# Editing a nanobody against plant eIF2β

The target is eukaryotic translation initiation factor 2 subunit beta (eIF2β), from flowering plants.

Target sequence: MTTPQVFRQGTKVVVFANFMEVCLEMHRQPEHVMTFLLAELRTIGSLDKQQRLVVKGRFATINFKVIFQRYMSEYFTCNVCNGTDTILSMEETQLRCEQCGSERFVAAI

Starting nanobody, numbered sequentially along the chain: QVQLQESGGGLVQAGGSLRLSCAASGNTSSIRATGWYRQAPGKEREFVAAIWNGGSTYYADSVKGRFTISRDNAKNTVYLQMNSLKPEDTAVYYCASSYRGYWGQGTQVTVSS

Co-folded model of the target and the binder:
């Protein structure tokens, strides 16, 4: 997985510069990933004009990596076969694995 | 495995239009999202647009209103319609898919003033 590239912009925010690339690699909706990340960091944020995620506060790359590992475990990786060809249904809050056919409910964000 | 093939690049006058295509072949059933990136000489690659299988689209502000990303599922092809082109749009354009982070070979777009 591509490593989050995070840099500070001034003293009050950090920019997750490759946010879109990370979302594309996981084939997950940016809104879902962003909502999870902001809740875990206990802060607010938004996408800027270049679709980079701007987050209020001071955080390092390791903070983002840990949170993405949690995200992948809950919403991306199949817990039966460890496959990554999975479909997340936001409406039904279900993760379905296309590799082994298993389904599970996941936490609503 | 998946192969991505970009096409549709070329030389165009400012204000003109081009349509880029990203055709996917191989195990395309695993593709859930496709994006376009571009890289000008001496610059880092930057996000242009992306589309998810559910139809959600995202654009960099520099191209919003001028570029449109779309998908033809029957052809396993994603398009980038580029209108009102500007010299600053000059770059090599790459498509990328969610499948294993696969990237195409790139197609050159050159916009002259």

All structures and effects on binding here are computed predictions, not measurements.

## Step 1: G54N

The G54N variant was predicted to leave the nanobody about as able to bind the target as before. Gly54, in CDR2, had no lasting contact, whereas Asn54 hydrogen-bonded to target Gln29. An exposed hydrogen bond may gain little over bonding to water. The starting design was kept.

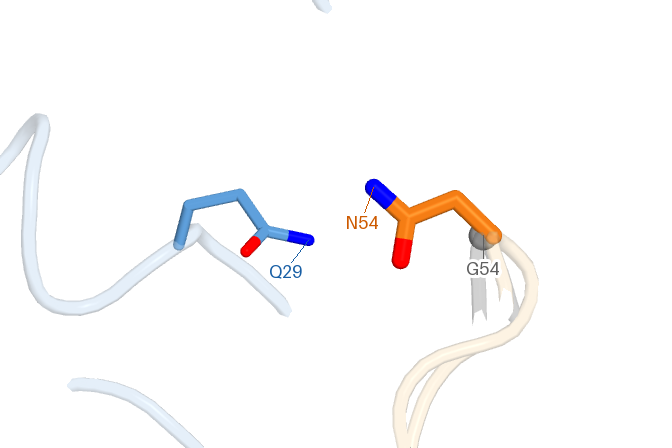
G54N beside target Gln29, with the old side chain gray, the new one orange and target residues blue. Only one of the repeated predictions is pictured each time, with dashes for its possible hydrogen bonds; some don't hold up in repeat predictions, and the text doesn't count them.

## Step 2: S30P, R32G, A50I, S98T

Carrying S30P, R32G, A50I and S98T, the modelled complex appeared far less stable, with no reliable docking. In CDR1, Arg32 had packed against target His27 and Ile87 and formed a salt bridge with Asp85, which glycine cannot do. Isoleucine may also have crowded target Leu24, where Ala50 had rested. No single edit could be blamed, and all were dropped.

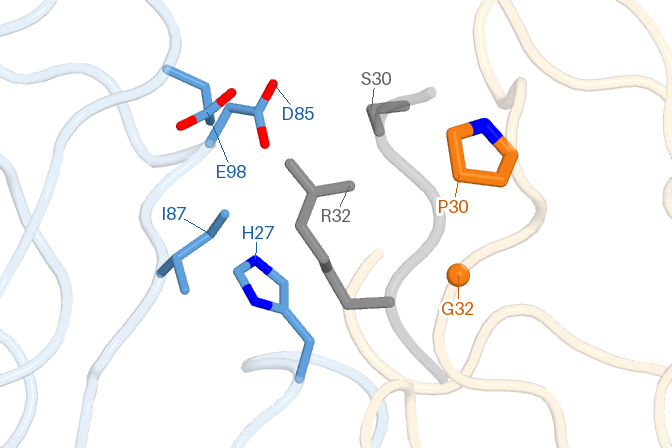
R32G and S30P overlaid on the earlier pose, near target His27, Asp85 and Ile87.

## Step 3: A50G, S56T, Y58W, S98P

Together, A50G, S56T, Y58W and S98P were predicted to leave binding roughly unchanged. Gly50 lost its contact with target Leu24, while Pro98 in CDR3 packed against Glu21, Leu24 and Glu25, and Thr56 hydrogen-bonded to Gln29. Trp58 kept tyrosine's packing on target Met20 and Pro30 but traded hydrogen bonds with Gln29 and Glu31 for one with Gln51. Gains and losses may have cancelled, and the starting design stayed.

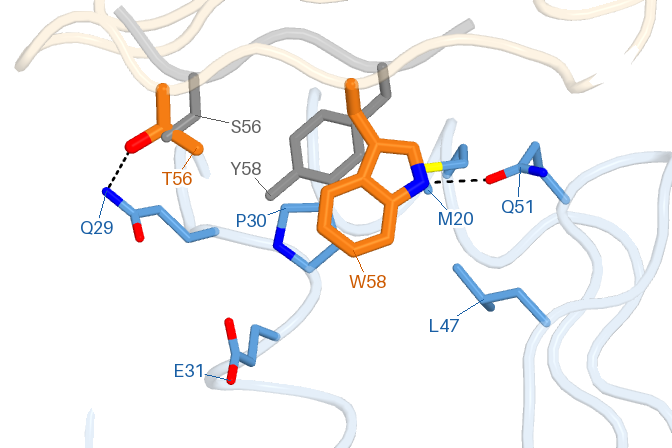
Y58W and S56T with target Met20, Gln29, Pro30, Glu31 and Gln51.

## Step 4: A33S, G35P, Y58I, S98A

The variant with A33S, G35P, Y58I and S98A was expected to be much less able to bind, and no dependable pose emerged. Isoleucine lacks the ring and hydroxyl that Tyr58 had presented to target Met20, Gln29, Pro30 and Glu31. Proline at nanobody position 35 could also have distorted a β-strand. The set was discarded.

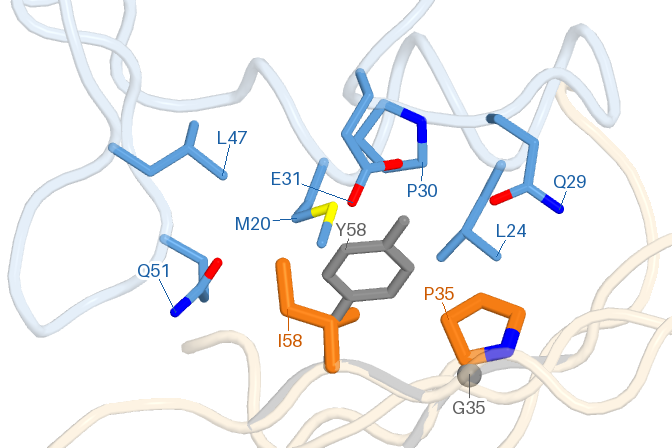
Y58I and G35P overlaid on the earlier pose, near target Met20, Leu24, Pro30 and Glu31.

## Step 5: A33G

With A33G, the predicted complex appeared less stable and lacked a convincing pose. Ala33 had only grazed target Leu24, so its contacts did not explain the drop. Glycine may have made CDR1 too flexible next to Arg32. Alanine stayed.

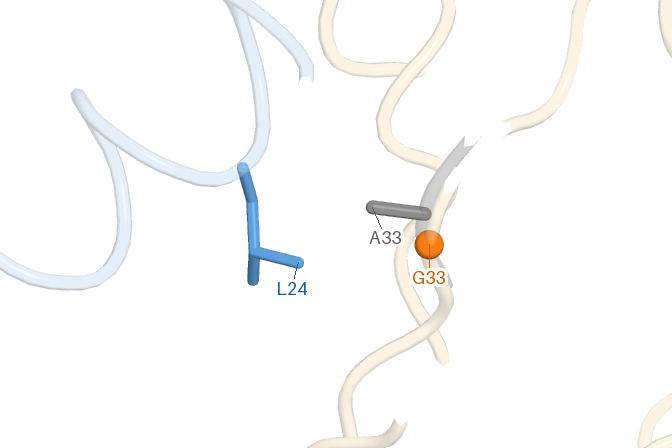
A33G beside target Leu24.

## Step 6: W52F

W52F was predicted to strengthen binding. Trp52, in CDR2, had packed against target Cys23, Leu24, Arg28, Gln29 and Pro30 and hydrogen-bonded to the Arg28 backbone. Phe52 gave up that bond and the Gln29 contact but reached Met20 and His27, while nanobody Ala33 also settled against His27. The smaller ring probably fitted better where this target helix runs into a loop. This became the best design so far.

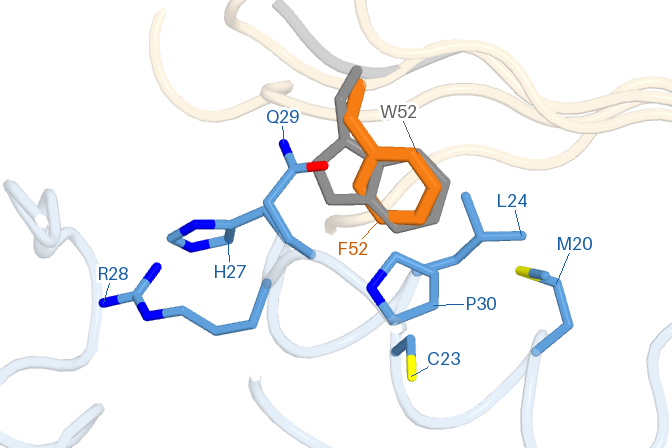
W52F with target Met20, Cys23, Leu24, His27, Arg28 and Pro30.

## Step 7: S30G, F52W, G54D, S98T

S30G, F52W, G54D and S98T were predicted to leave the nanobody far less able to bind, with no trustworthy pose. Trp52 had docked in the starting design, so its return was unlikely to be the whole cause. Branched Thr98 may have fitted poorly where serine had packed against target His27. None of these edits was kept.

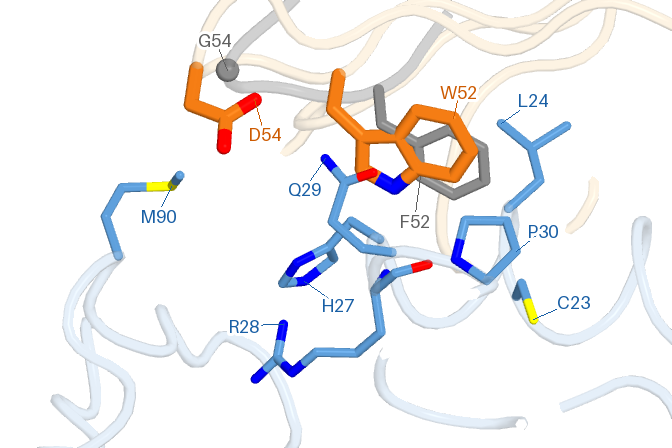
F52W and G54D near target Leu24, His27, Arg28, Gln29 and Pro30.

## Step 8: R32K, N53K, S56K, S98G

Carrying R32K, N53K, S56K and S98G, the modelled complex appeared more stable than the best design so far. Lys32 kept the salt bridge to target Asp85 and the packing on His27. Lys53 had no lasting contact, Lys56 lost serine's hydrogen bond to target Gln29, and Gly98 only brushed Glu25 and His27.

These sparser contacts did not explain the gain. Added positive charge may have suited a surface bearing Glu25, Glu31 and Asp85, but no edit was tested alone. All four were carried forward.

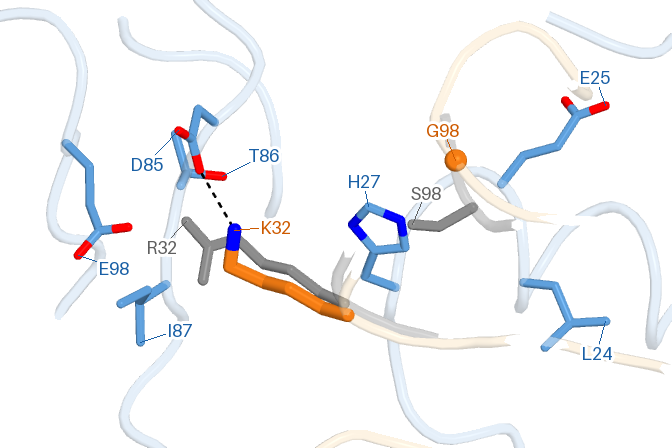
R32K and S98G with target Glu25, His27, Asp85 and Ile87.

## Step 9: T34V, G35K, F52L, G98D

The combination of T34V, G35K, F52L and G98D was predicted to weaken binding sharply, leaving no credible docking. Leucine removed the ring that had lain against target Leu24, His27, Arg28 and Pro30. Lys35 may have been too bulky beside target Leu24, and Asp98 may have repelled Glu25. The step 8 design stood.

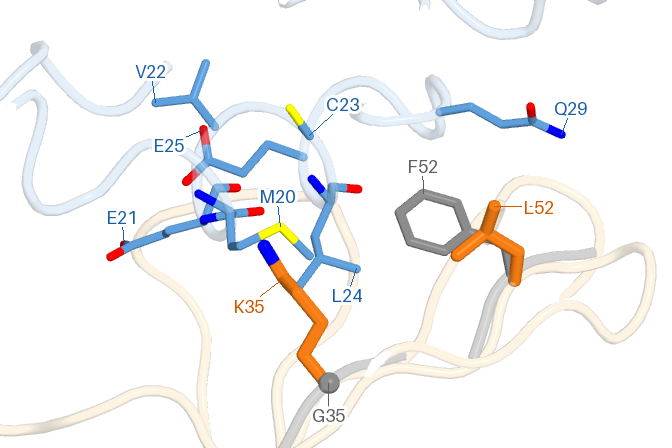
F52L and G35K overlaid on the earlier pose, near target Glu21, Leu24 and Glu25.

## Step 10: S30N, F52S, K56N, Y59R

The variant with S30N, F52S, K56N and Y59R was expected to be less able to bind. It docked differently, with none of the new residues in steady contact, and the backbone hydrogen bond from nanobody position 59 to target Gln51 was gone. Losing the Phe52 ring plausibly unseated CDR2. These edits were dropped.

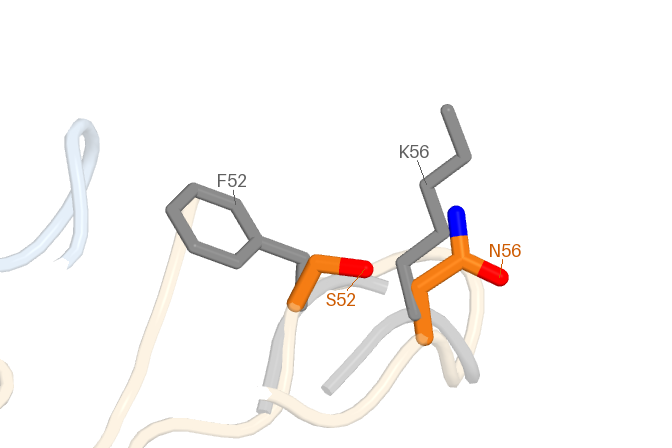
F52S and K56N, with the earlier binder overlaid on the new pose and no target residue near enough to draw.

## Step 11: Y99R

With Y99R, the computed complex appeared less stable. Tyr99, in CDR3, had packed against target Met1, Phe76 and Thr84, whereas Arg99 only skimmed Glu25, Thr84 and Asp85. It apparently gave up useful ring packing without gaining a salt bridge, so positive charge did not help everywhere. Tyrosine was retained.

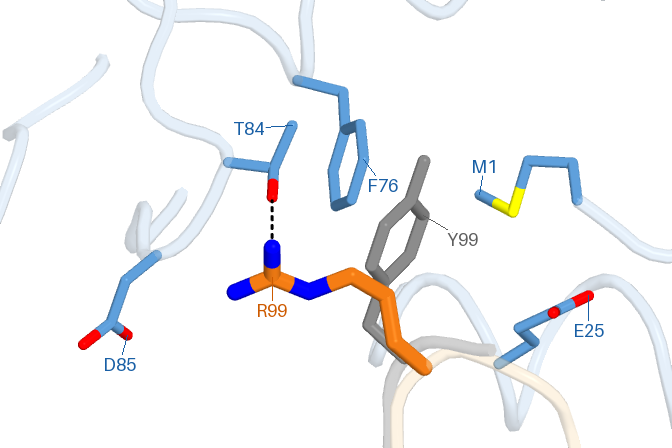
Y99R with target Met1, Glu25, Phe76, Thr84 and Asp85.

## Step 12: F52W, G98V, R100K, G101E

F52W, G98V, R100K and G101E were predicted to weaken binding greatly, and the pose became uncertain. All three edited CDR3 positions had lightly touched target Glu25. Valine's bulk or glutamate's negative charge may have been unwelcome there, on top of any cost from Trp52. Nothing was carried forward.

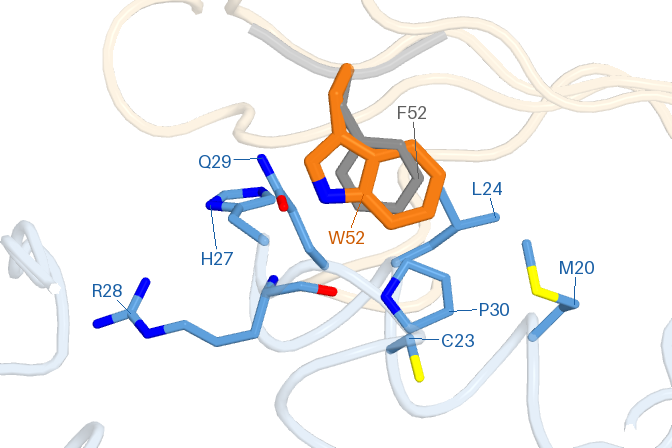
F52W overlaid on the earlier pose, near target Leu24, His27, Arg28 and Pro30.

## Step 13: F52L, Y58F, R100Y, G101S

F52L, Y58F, R100Y and G101S were predicted to leave the nanobody much less able to bind. The pose changed: Leu52 left its site and merely grazed target Gln51, Phe58 moved onto Met20, Glu21 and Leu24, and Tyr100 lay against His27. Removing both the Phe52 ring and the Tyr58 hydroxyl, which had bonded to target Glu31, may have freed CDR2 to slide. The step 8 design remained.

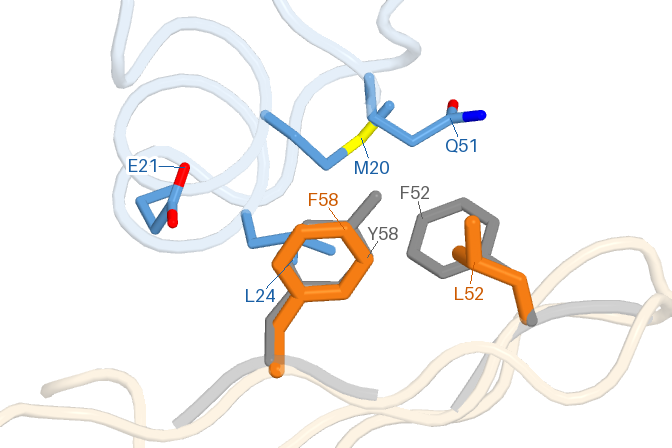
Y58F and F52L near target Met20, Glu21, Leu24 and Gln51, with the earlier binder overlaid on the new pose.

## Step 14: Y58H

Carrying Y58H, the modelled complex appeared more stable. Like tyrosine, His58 packed against target Met20 and Pro30 and hydrogen-bonded to Glu31. Elsewhere, nanobody Ala50 lost its packing on Leu24 and Tyr59 its backbone bond to Gln51, so the gain did not come from extra contacts. The compact polar ring may simply have met Glu31 at a better angle. This became the best design so far.

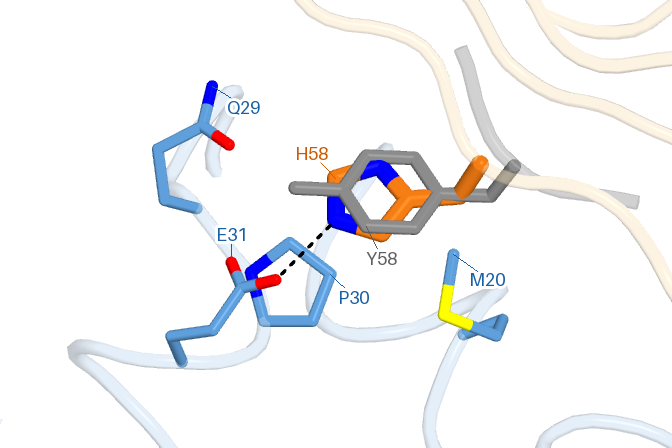
Y58H with target Met20, Gln29, Pro30 and Glu31.

## Step 15: F52W, G54D, K56S, R100G

Together, F52W, G54D, K56S and R100G were predicted to weaken binding. Trp52 regained its hydrogen bond to the target Arg28 backbone and Ser56 bonded to Gln29, but His58 lost its bond to Glu31. That loss, the larger ring or the more negative charge facing acidic target residues could each have contributed. The step 14 design was kept.

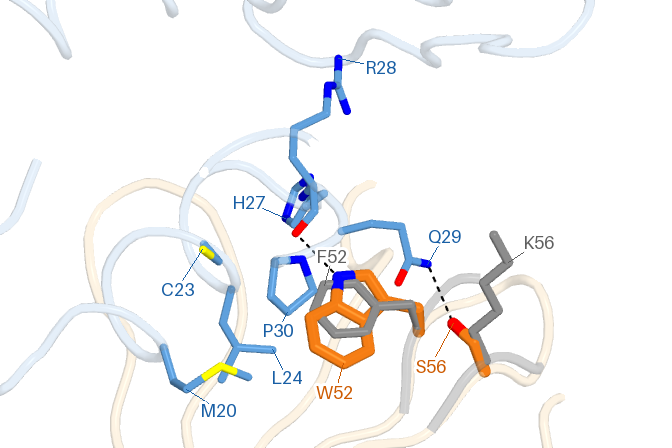
F52W and K56S with target Leu24, His27, Arg28, Gln29 and Pro30.

## Step 16: A33T, G35P, F52S, G101S

The variant with A33T, G35P, F52S and G101S was expected to be far less able to bind, and it had no reliable pose. Ser52 could not replace the ring's packing, Thr33 added bulk where alanine had met target His27, and Pro35 again risked distorting the strand. The edits were discarded.

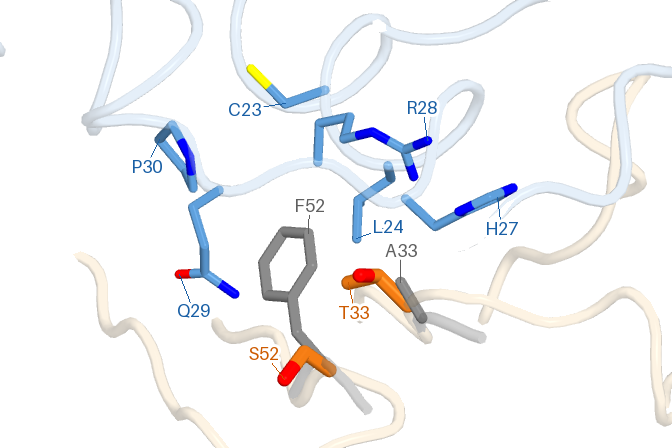
F52S and A33T overlaid on the earlier pose, near target Leu24, His27 and Pro30.

## What the predictions favor

The best design overall came from step 14 and carried R32K, W52F, N53K, S56K, Y58H and S98G. It was predicted to bind far better than the start, with moderate confidence in the interface.

Final sequence: QVQLQESGGGLVQAGGSLRLSCAASGNTSSIKATGWYRQAPGKEREFVAAIFKGGKTHYADSVKGRFTISRDNAKNTVYLQMNSLKPEDTAVYYCASGYRGYWGQGTQVTVSS

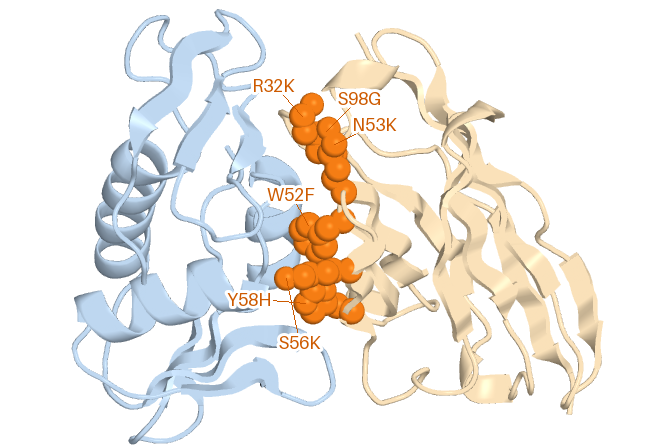
The final complex, with the target pale blue, the nanobody pale orange and the changed side chains as orange spheres.

The predictions favored an aromatic ring at nanobody position 52, against target Leu24 and the His27 to Pro30 stretch, with phenylalanine preferred to tryptophan. Position 58 suited a polar ring, best of all histidine, that covered target Met20 and Pro30 and bonded to Glu31. Position 32 suited a long, positive side chain paired with target Asp85. Alanine was preferred to glycine at 33, and tyrosine to arginine at 99.

In the final model, Lys53 and Lys56 packed against target Ile87 and Gln29, though their individual value was untested. So was that of the framework contacts: Tyr37 and Trp103 with target Glu21, Phe47 with Met20 and Gln51, and Asp61 with Lys49.

The predictions argued against leucine or serine at nanobody position 52, proline or lysine at 35, and acidic CDR3 residues near target Glu25, although each appeared only alongside other edits. Adding hydrogen bonds to target Gln29 brought no evident gain.